# A nanobody against a CheW-like domain

An exposed protein strand poses a mixed chemical problem: its backbone offers hydrogen bonds, while the side chains around it can be greasy, polar or charged. A binder must make up for the water it displaces from each polar group. Here the site is a largely strand-built surface of a CheW-like domain-containing protein from Candidatus Marinimicrobia.

Target: MPHHAGNFDRTNTANSKESGLVQLVCFKLSQEDFGVDIHRVQEINRRVTVTRIPQSAAFVEGVIDLRGKIVPVIDLRRRFGFPVITEQSKESRIVVVETSKMTVGMIVDEVTEVLRLPTDSIKPTPELAQSDVEHQYILGVTNFPVARDEATGKTERLLIVLDMDQVFSKEEAKTLRELSEDLKS

Starting nanobody: ELQLVESGGGLVQAGGSLTVSCAASGFTSSIKSSGWSRQAPGKERELVAAIGSDGSTYYADTVKGRFTISRDNAKNTLYLQMNSLKPEDTAMYYCAAAPFYLSYDDIPLWAYWGQGTQVTVSG

The predicted pose of the binder on its target:
Amino acid sequence: MPHHAGNFDRTNTANSKESGLVQLVCFKLSQEDFGVDIHRVQEINRRVTVTRIPQSAAFVEGVIDLRGKIVPVIDLRRRFGFPVITEQSKESRIVVVETSKMTVGMIVDEVTEVLRLPTDSIKPTPELAQSDVEHQYILGVTNFPVARDEATGKTERLLIVLDMDQVFSKEEAKTLRELSEDLKS
Amino acid sequence: ELQLVESGGGLVQAGGSLTVSCAASGFTSSIKSSGWSRQAPGKERELVAAIGSDGSTYYADTVKGRFTISRDNAKNTLYLQMNSLKPEDTAMYYCAAAPFYLSYDDIPLWAYWGQGTQVTVSG
Repeated sequence: MPHHAGNFDRTNTANSKESGLVQLVCFKLSQEDFGVDIHRVQEINRRVTVTRIPQSAAFVEGVIDLRGKIVPVIDLRRRFGFPVITEQSKESRIVVVETSKMTVGMIVDEVTEVLRLPTDSIKPTPELAQSDVEHQYILGVTNFPVARDEATGKTERLLIVLDMDQVFSKEEAKTLRELSEDLKS
Repeated sequence: ELQLVESGGGLVQAGGSLTVSCAASGFTSSIKSSGWSRQAPGKERELVAAIGSDGSTYYADTVKGRFTISRDNAKNTLYLQMNSLKPEDTAMYYCAAAPFYLSYDDIPLWAYWGQGTQVTVSG
């Protein structure tokens, strides 16, 4: 029985207590692992029927009514250019996050775990990784320990930490905010 | 840091009732969802019940109508009232919490866990 996974020895050895640890909500898009700061996450729900709104951007699915609030929903797989599997998985979730200007729901393939990691284990992704996901969307990368993968033998996987404030251009963020404002309670 | 401590487990006869409790201390204001999971010997851990800070609740099908989750915010204590207990309810019961709302069986997403309290249903 796995207890305390990713939760050992959280004693802060740095000069600043706050700079010692970060907590990330981890999710999958296709076969890739991503993380977002836990403090940005408001809710994680099963994928529900989204009210579609005619859009020029393919990654915008529409809106949902989330306990009386109208929240725009985007498909991160389409936003980042990953294949969208036609069959909807039972593992798919909508992760509702708060960004600097609005709350947005993100469709992901699976939400896997919450990790606690040393802040300094998250490294910049400058040069070598810029062809994967747009460099501007990434706060950093880290390797995190996983249970031994029986198929590959791997005990670590790469986690891409997103900057949710940068995922959308100025124009996109304005459009999404206006959708929320025009339909809000 | 947030700590969760379960209590109230024990041995009970089939058909009986038992309440387990979970006291939270530390950063309790960060809790948006709380819940109970259980793990029987040789089985995977399963979510039994959950409650959000807005009062919304979830119950696994195997316990609906028999178990009731509740929370006392003044005492930062989560309860699971278990009625009509069956031998199949025998398990280690774990309290868990998350700083976001959770709707369903997302066991790995619970950020904080207690040590567990054993419930054994005989007969």

All structures and binding effects here are computed, not measured. Numbering is sequential along each chain rather than by an antibody scheme, and residues belong to the binder unless marked as the target's. Each round mutates the incumbent, the best design so far.

## The CDR3 loop and its flanking contacts

Round 1. As a result of D54->L + Y112->R, predicted affinity decreases sharply. In the incumbent, D54 in CDR2 forms a salt bridge with target R67, and Y112 in CDR3 hydrogen-bonds to target Q23. Leucine cannot keep that bridge, but the variant has no reliable placement, and either mutation could be responsible.

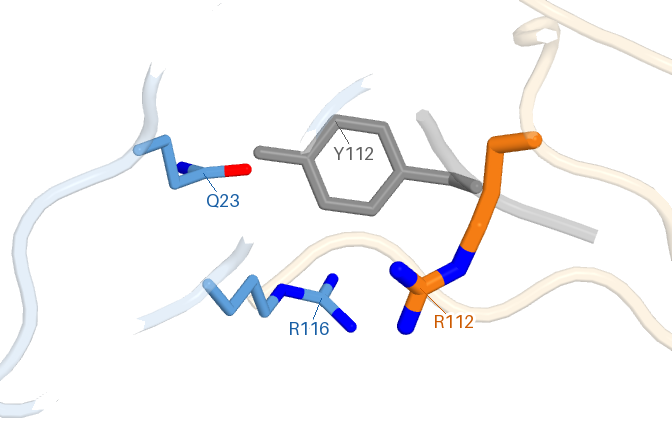
Y112->R near target Q23 and R116, with the old side chain gray, the new one orange and target residues blue. In every panel, a dashed line is a polar contact in that particular model; the description keeps to bonds found in a majority of the models.

Round 2. P99->A + F100->I is likely a major setback in the model. P99 rests on target I38, while F100 lies against target V25, I38, V41, Q42 and I44. The variant cannot be placed with confidence; smaller side chains plausibly underfill this mostly hydrophobic patch.

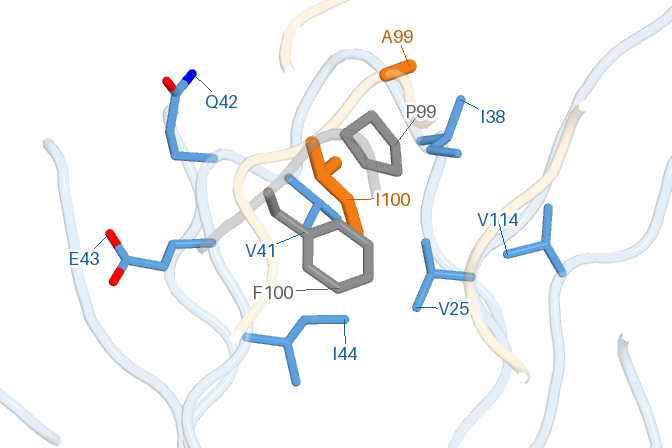
P99->A + F100->I among target V25, I38, V41 and I44.

Round 3. With Y101->F + L102->I, the modelled complex seems just as tightly bound, so the incumbent stays. Although the pose shifts, F101 keeps the backbone hydrogen bonds to target Q42 and I44, which need no hydroxyl. I102 only grazes target I44, where L102 packs.

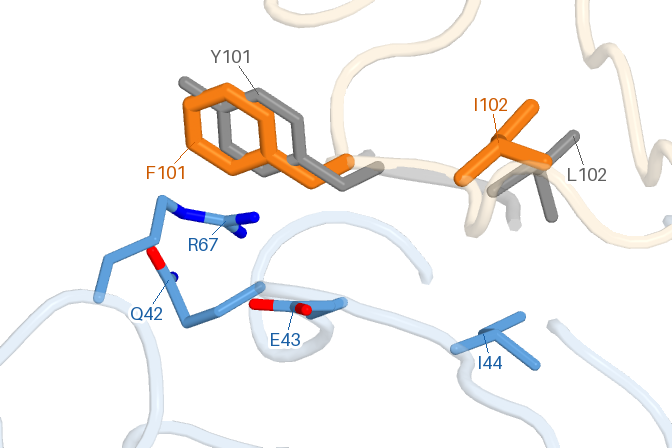
Y101->F + L102->I beside target Q42, E43, I44 and R67.

Round 4. The F100->V + Y101->N variant loses predicted affinity. It removes one ring from the hydrophobic patch and another from against target E43 and R67. Lost packing is a reasonable guess, though no trustworthy pose confirms it.

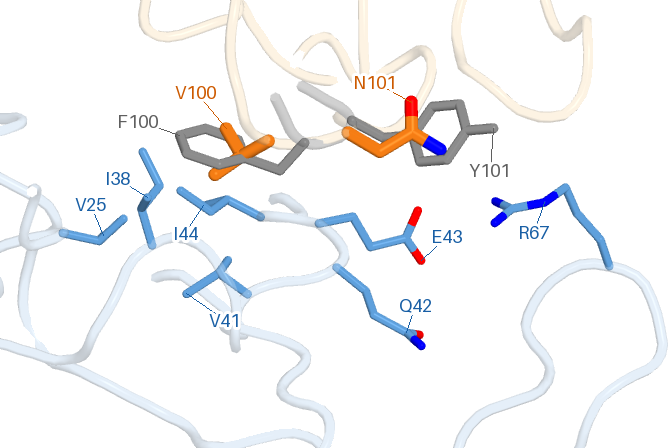
F100->V + Y101->N with target V25, I38, E43, I44 and R67.

## Around target R46 and Q23

Round 5. In simulations of the complex, the Y104->P variant is predicted to bind more favorably than the incumbent and replaces it. Y104 leans on target R46, whereas proline makes no lasting contact. The pose shifts: D105 gains a backbone hydrogen bond to target R46, and L109 trades target I44 for V114. Proline may help indirectly by restricting the loop's shape.

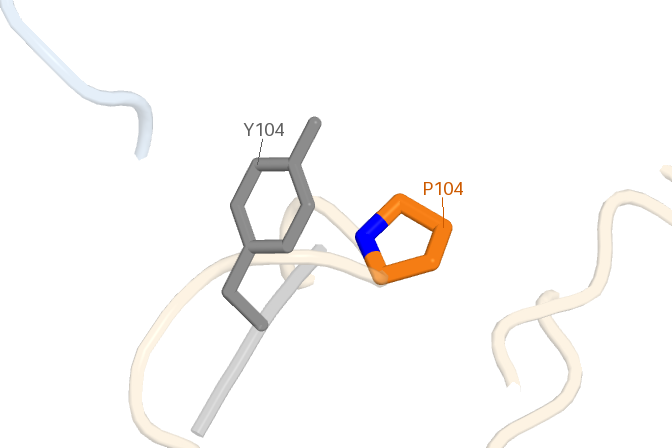
Y104->P, with the old binder laid onto the new pose.

Round 6. Y112->Q is predicted to be unfavorable for binding. Glutamine hydrogen-bonds to target R116 instead of Q23, and the binder moves. D105 loses its new bond and L109 leaves target E113 and V114, suggesting that the tyrosine helps position the wider loop.

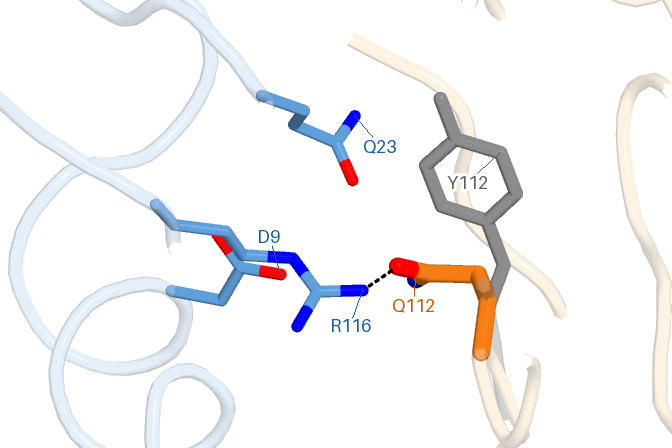
Y112->Q near target D9, Q23 and R116, with the old binder laid onto the new pose.

Round 7. As a result of D106->L + L109->S, computed affinity falls steeply. L106 still packs against the target but cannot form aspartate's salt bridges with target R46 and R93. S109 scarcely reaches target V111, E113 and V114, which leucine covers. Both losses may contribute.

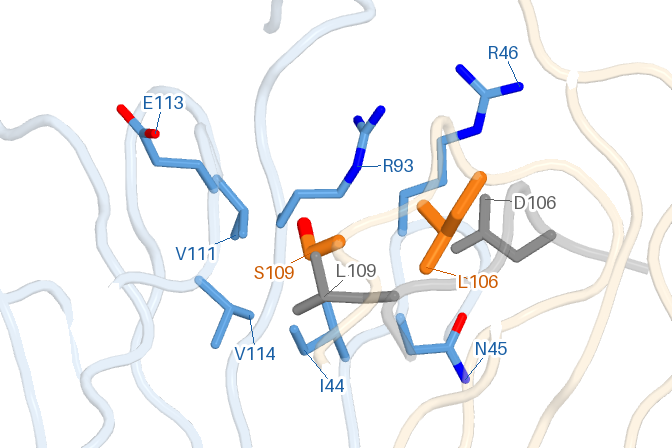
D106->L + L109->S with target R46, R93, V111, E113 and V114.

Round 8. Y101->R + Y112->S is likely a setback, by prediction. R101 preserves the backbone bonds but brings positive charge close to target R67, and S112 lets go of target Q23. D105 and D106 also lose their bonds to target R46, so repulsion is only one candidate cause.

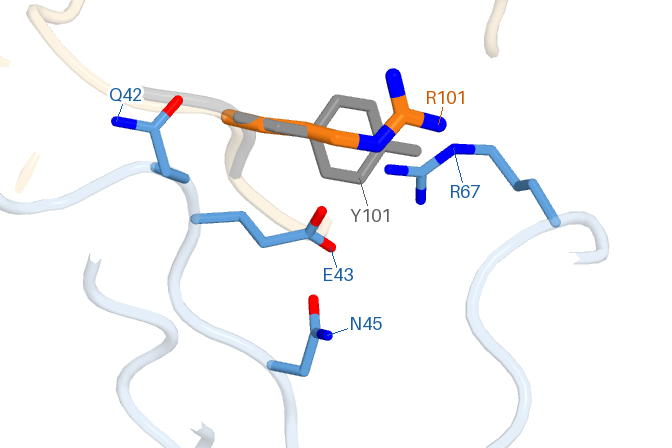
Y101->R beside target Q42, E43, N45 and R67.

Round 9. With P99->L + Y112->H, the modelled complex seems far more loosely bound. The mutations replace the partners of target I38 and Q23, but no dependable structure emerges to show which matters more.

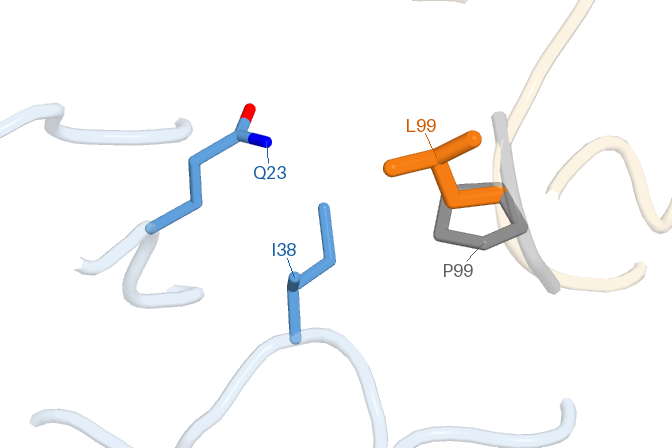
P99->L near target Q23 and I38.

## The hydrophobic patch and the adjoining strands

Round 10. The S56->G + F100->Y variant gains predicted affinity and becomes the incumbent. Y100 touches the same target residues as phenylalanine, and position 56 has no persistent contact before or after. The contacts do not explain the gain.

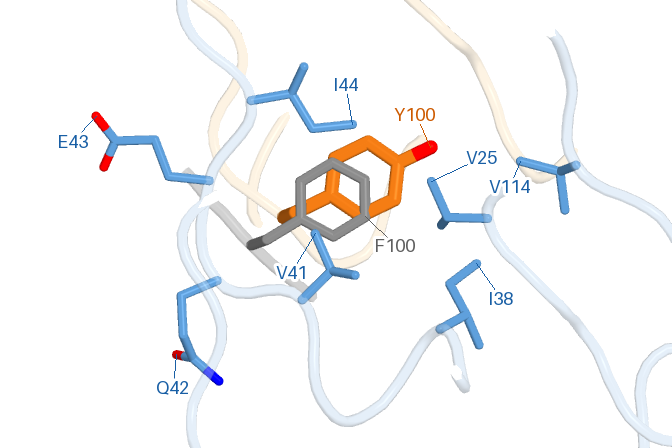
F100->Y among target V25, I38, V41, Q42 and I44.

Round 11. In simulations, the S33->T + S103->T + P104->T variant is computed to bind more favorably than the incumbent, and all three mutations carry forward. T103 keeps serine's hydrogen bond to target N45 and adds bonds to the backbone of target I44. T104 settles against target N45 and R46, while position 33 stays off the interface. In the shifted pose, P108 meets target E113 and pairs backbones with target V114. The added backbone pairing plausibly outweighs two losses: the bridge from D106 to target R46, and A111's contact with target V114.

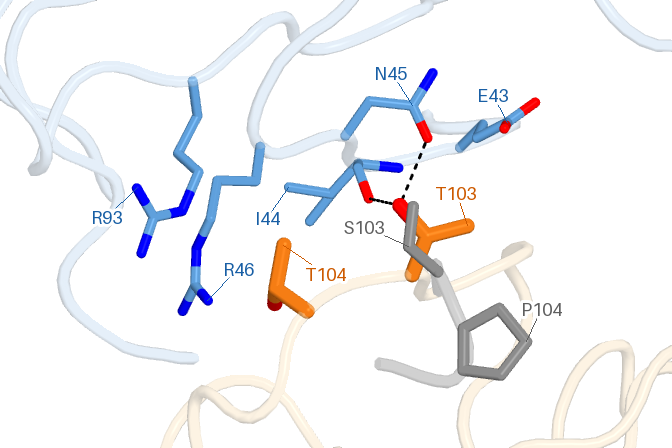
S103->T + P104->T with target E43, I44, N45, R46 and R93.

Round 12. D106->G is computed to be unfavorable for binding. The salt bridge to target R93 disappears, T103 loses its hydrogen bond to target N45, and T104 disengages. This lone mutation suggests that aspartate both pairs a charge and steadies its neighbors.

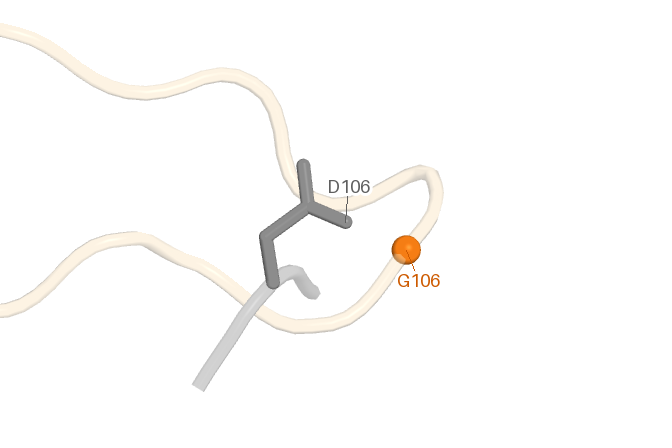
D106->G, with the old binder laid onto the new pose.

Round 13. As a result of K32->R + D106->Y, predicted affinity drops greatly. Neither residue at 32 engages the target, and Y106 merely brushes target R93 where aspartate forms a bridge. The pose shifts, costing T103 its backbone pairing and T104 its packing, perhaps because the bulky ring displaces the loop.

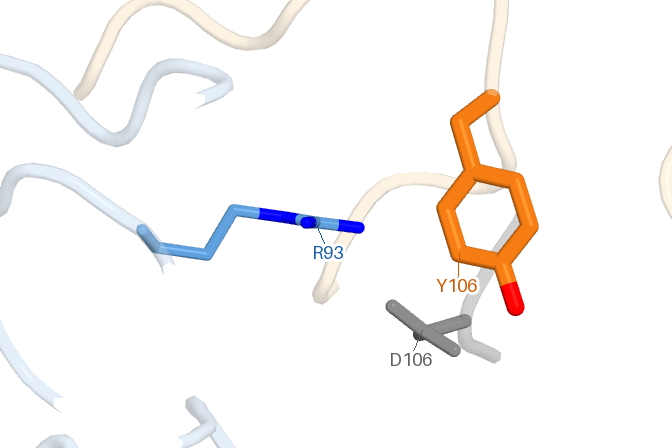
D106->Y near target R93, with the old binder laid onto the new pose.

Round 14. T33->S + Y100->F + T103->S is likely a step back for modelled binding. Position 33 remains out of contact and F100 keeps the ring's partners, but S103 loses threonine's bonds to target I44 and N45. That points to position 103 without isolating it.

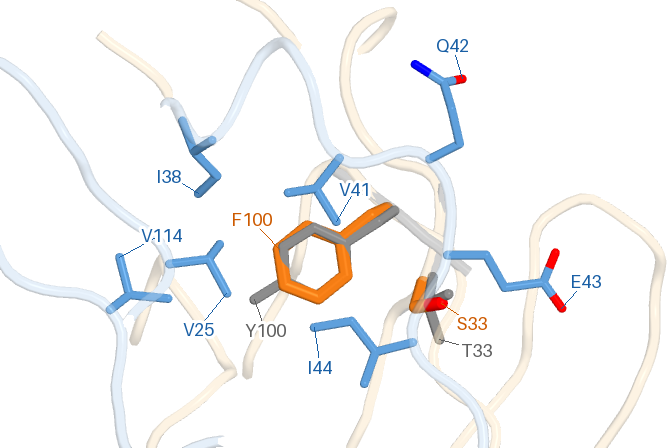
Y100->F + T33->S with target V25, I38, V41 and I44.

Round 15. With Y100->D, the predicted complex seems much more loosely bound. No convincing pose results, but aspartate removes the ring and would put a charge against target V25, I38, V41 and I44, where shedding its water is probably costly.

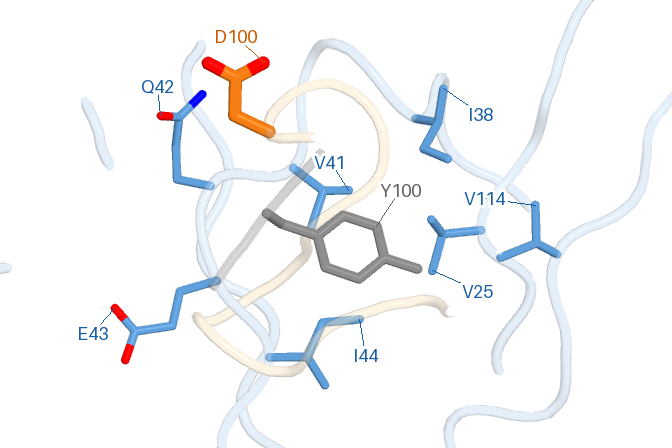
Y100->D near target V25, I38, V41 and I44, with the variant laid onto the earlier pose.

Round 16. The Y100->T + P108->W + L109->V variant loses a great deal of predicted affinity. In a shifted pose, T100 retains only target V41 and Q42, and V109 keeps target I44 but loses target V111 and E113. W108 adds hydrogen bonds to the backbone of target V111 and T112, apparently too little to offset the lost packing.

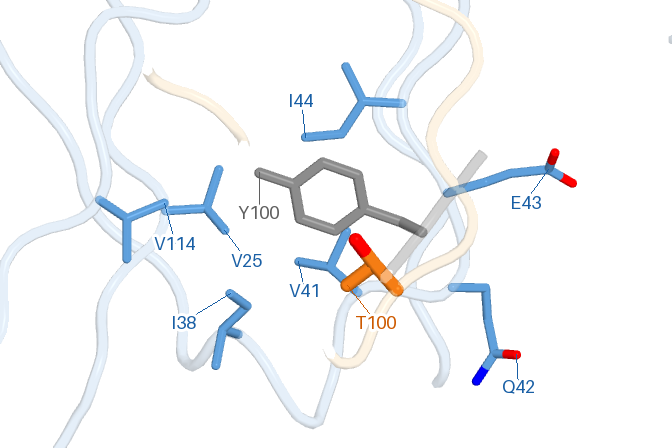
Y100->T among target V25, I38, V41, Q42 and I44.

Round 17. In simulations, the G52->L + W110->Y variant is predicted to bind more favorably than the incumbent and takes its place. L52 just reaches target R67, unlike glycine, and neither residue at 110 holds a target contact. Elsewhere, D106 now meets target V111 and A111 regains target V114, so the benefit may be indirect.

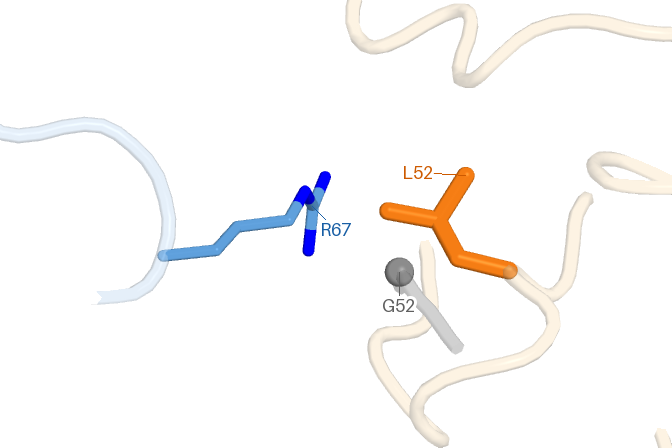
G52->L near target R67.

Round 18. Y100->F is predicted to be neutral for binding, and the incumbent stays. Both rings cover the same target residues, suggesting that the hydroxyl adds little in this background.

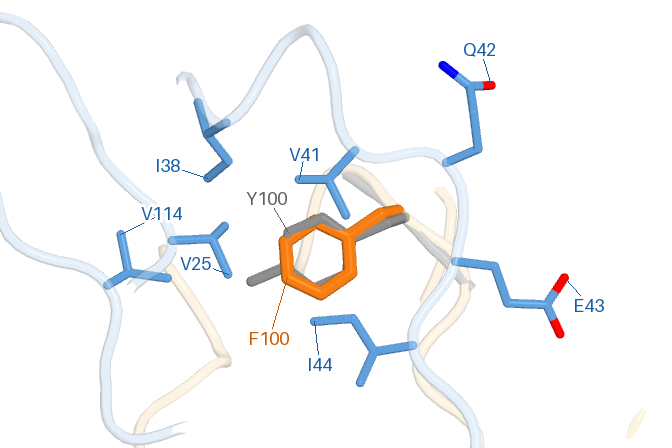
Y100->F among target V25, I38, V41, Q42 and I44.

## The whole interface

The best design comes from round 17 and is predicted to bind far better than the start, with a confidently modelled interface. It carries S33->T + G52->L + S56->G + F100->Y + S103->T + Y104->T + W110->Y.

Final nanobody: ELQLVESGGGLVQAGGSLTVSCAASGFTSSIKTSGWSRQAPGKERELVAAILSDGGTYYADTVKGRFTISRDNAKNTLYLQMNSLKPEDTAMYYCAAAPYYLTTDDIPLYAYWGQGTQVTVSG

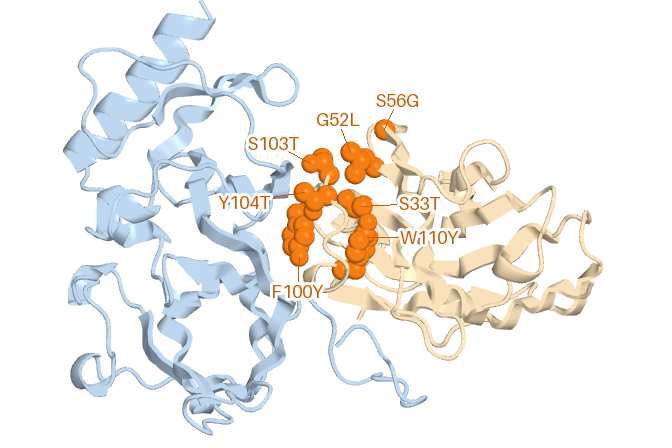
The final complex, with the target pale blue, the binder pale orange and side chains that differ from the start as orange spheres.

The predictions favor a CDR3 that combines hydrophobic packing with backbone pairing. An aromatic ring at 100, tyrosine or phenylalanine, covers the patch around target V25, I38, V41 and I44, supported by P99 and L109. The backbones of an aromatic residue at 101, T103 and P108 pair with target Q42, I44 and V114. Around this core, D54, D105 and D106 meet target R67, R46 and R93 respectively, with the clearest evidence for D106. Tyrosine also seems worth keeping at 112, although it makes no steady contact in the final model.

The predictions disfavor small or charged residues at 100 and removing the acid at 106. Less certainly, since these mutations come only in combination, they also disfavor shrinking L109, replacing P99 and putting positive charge beside target R67.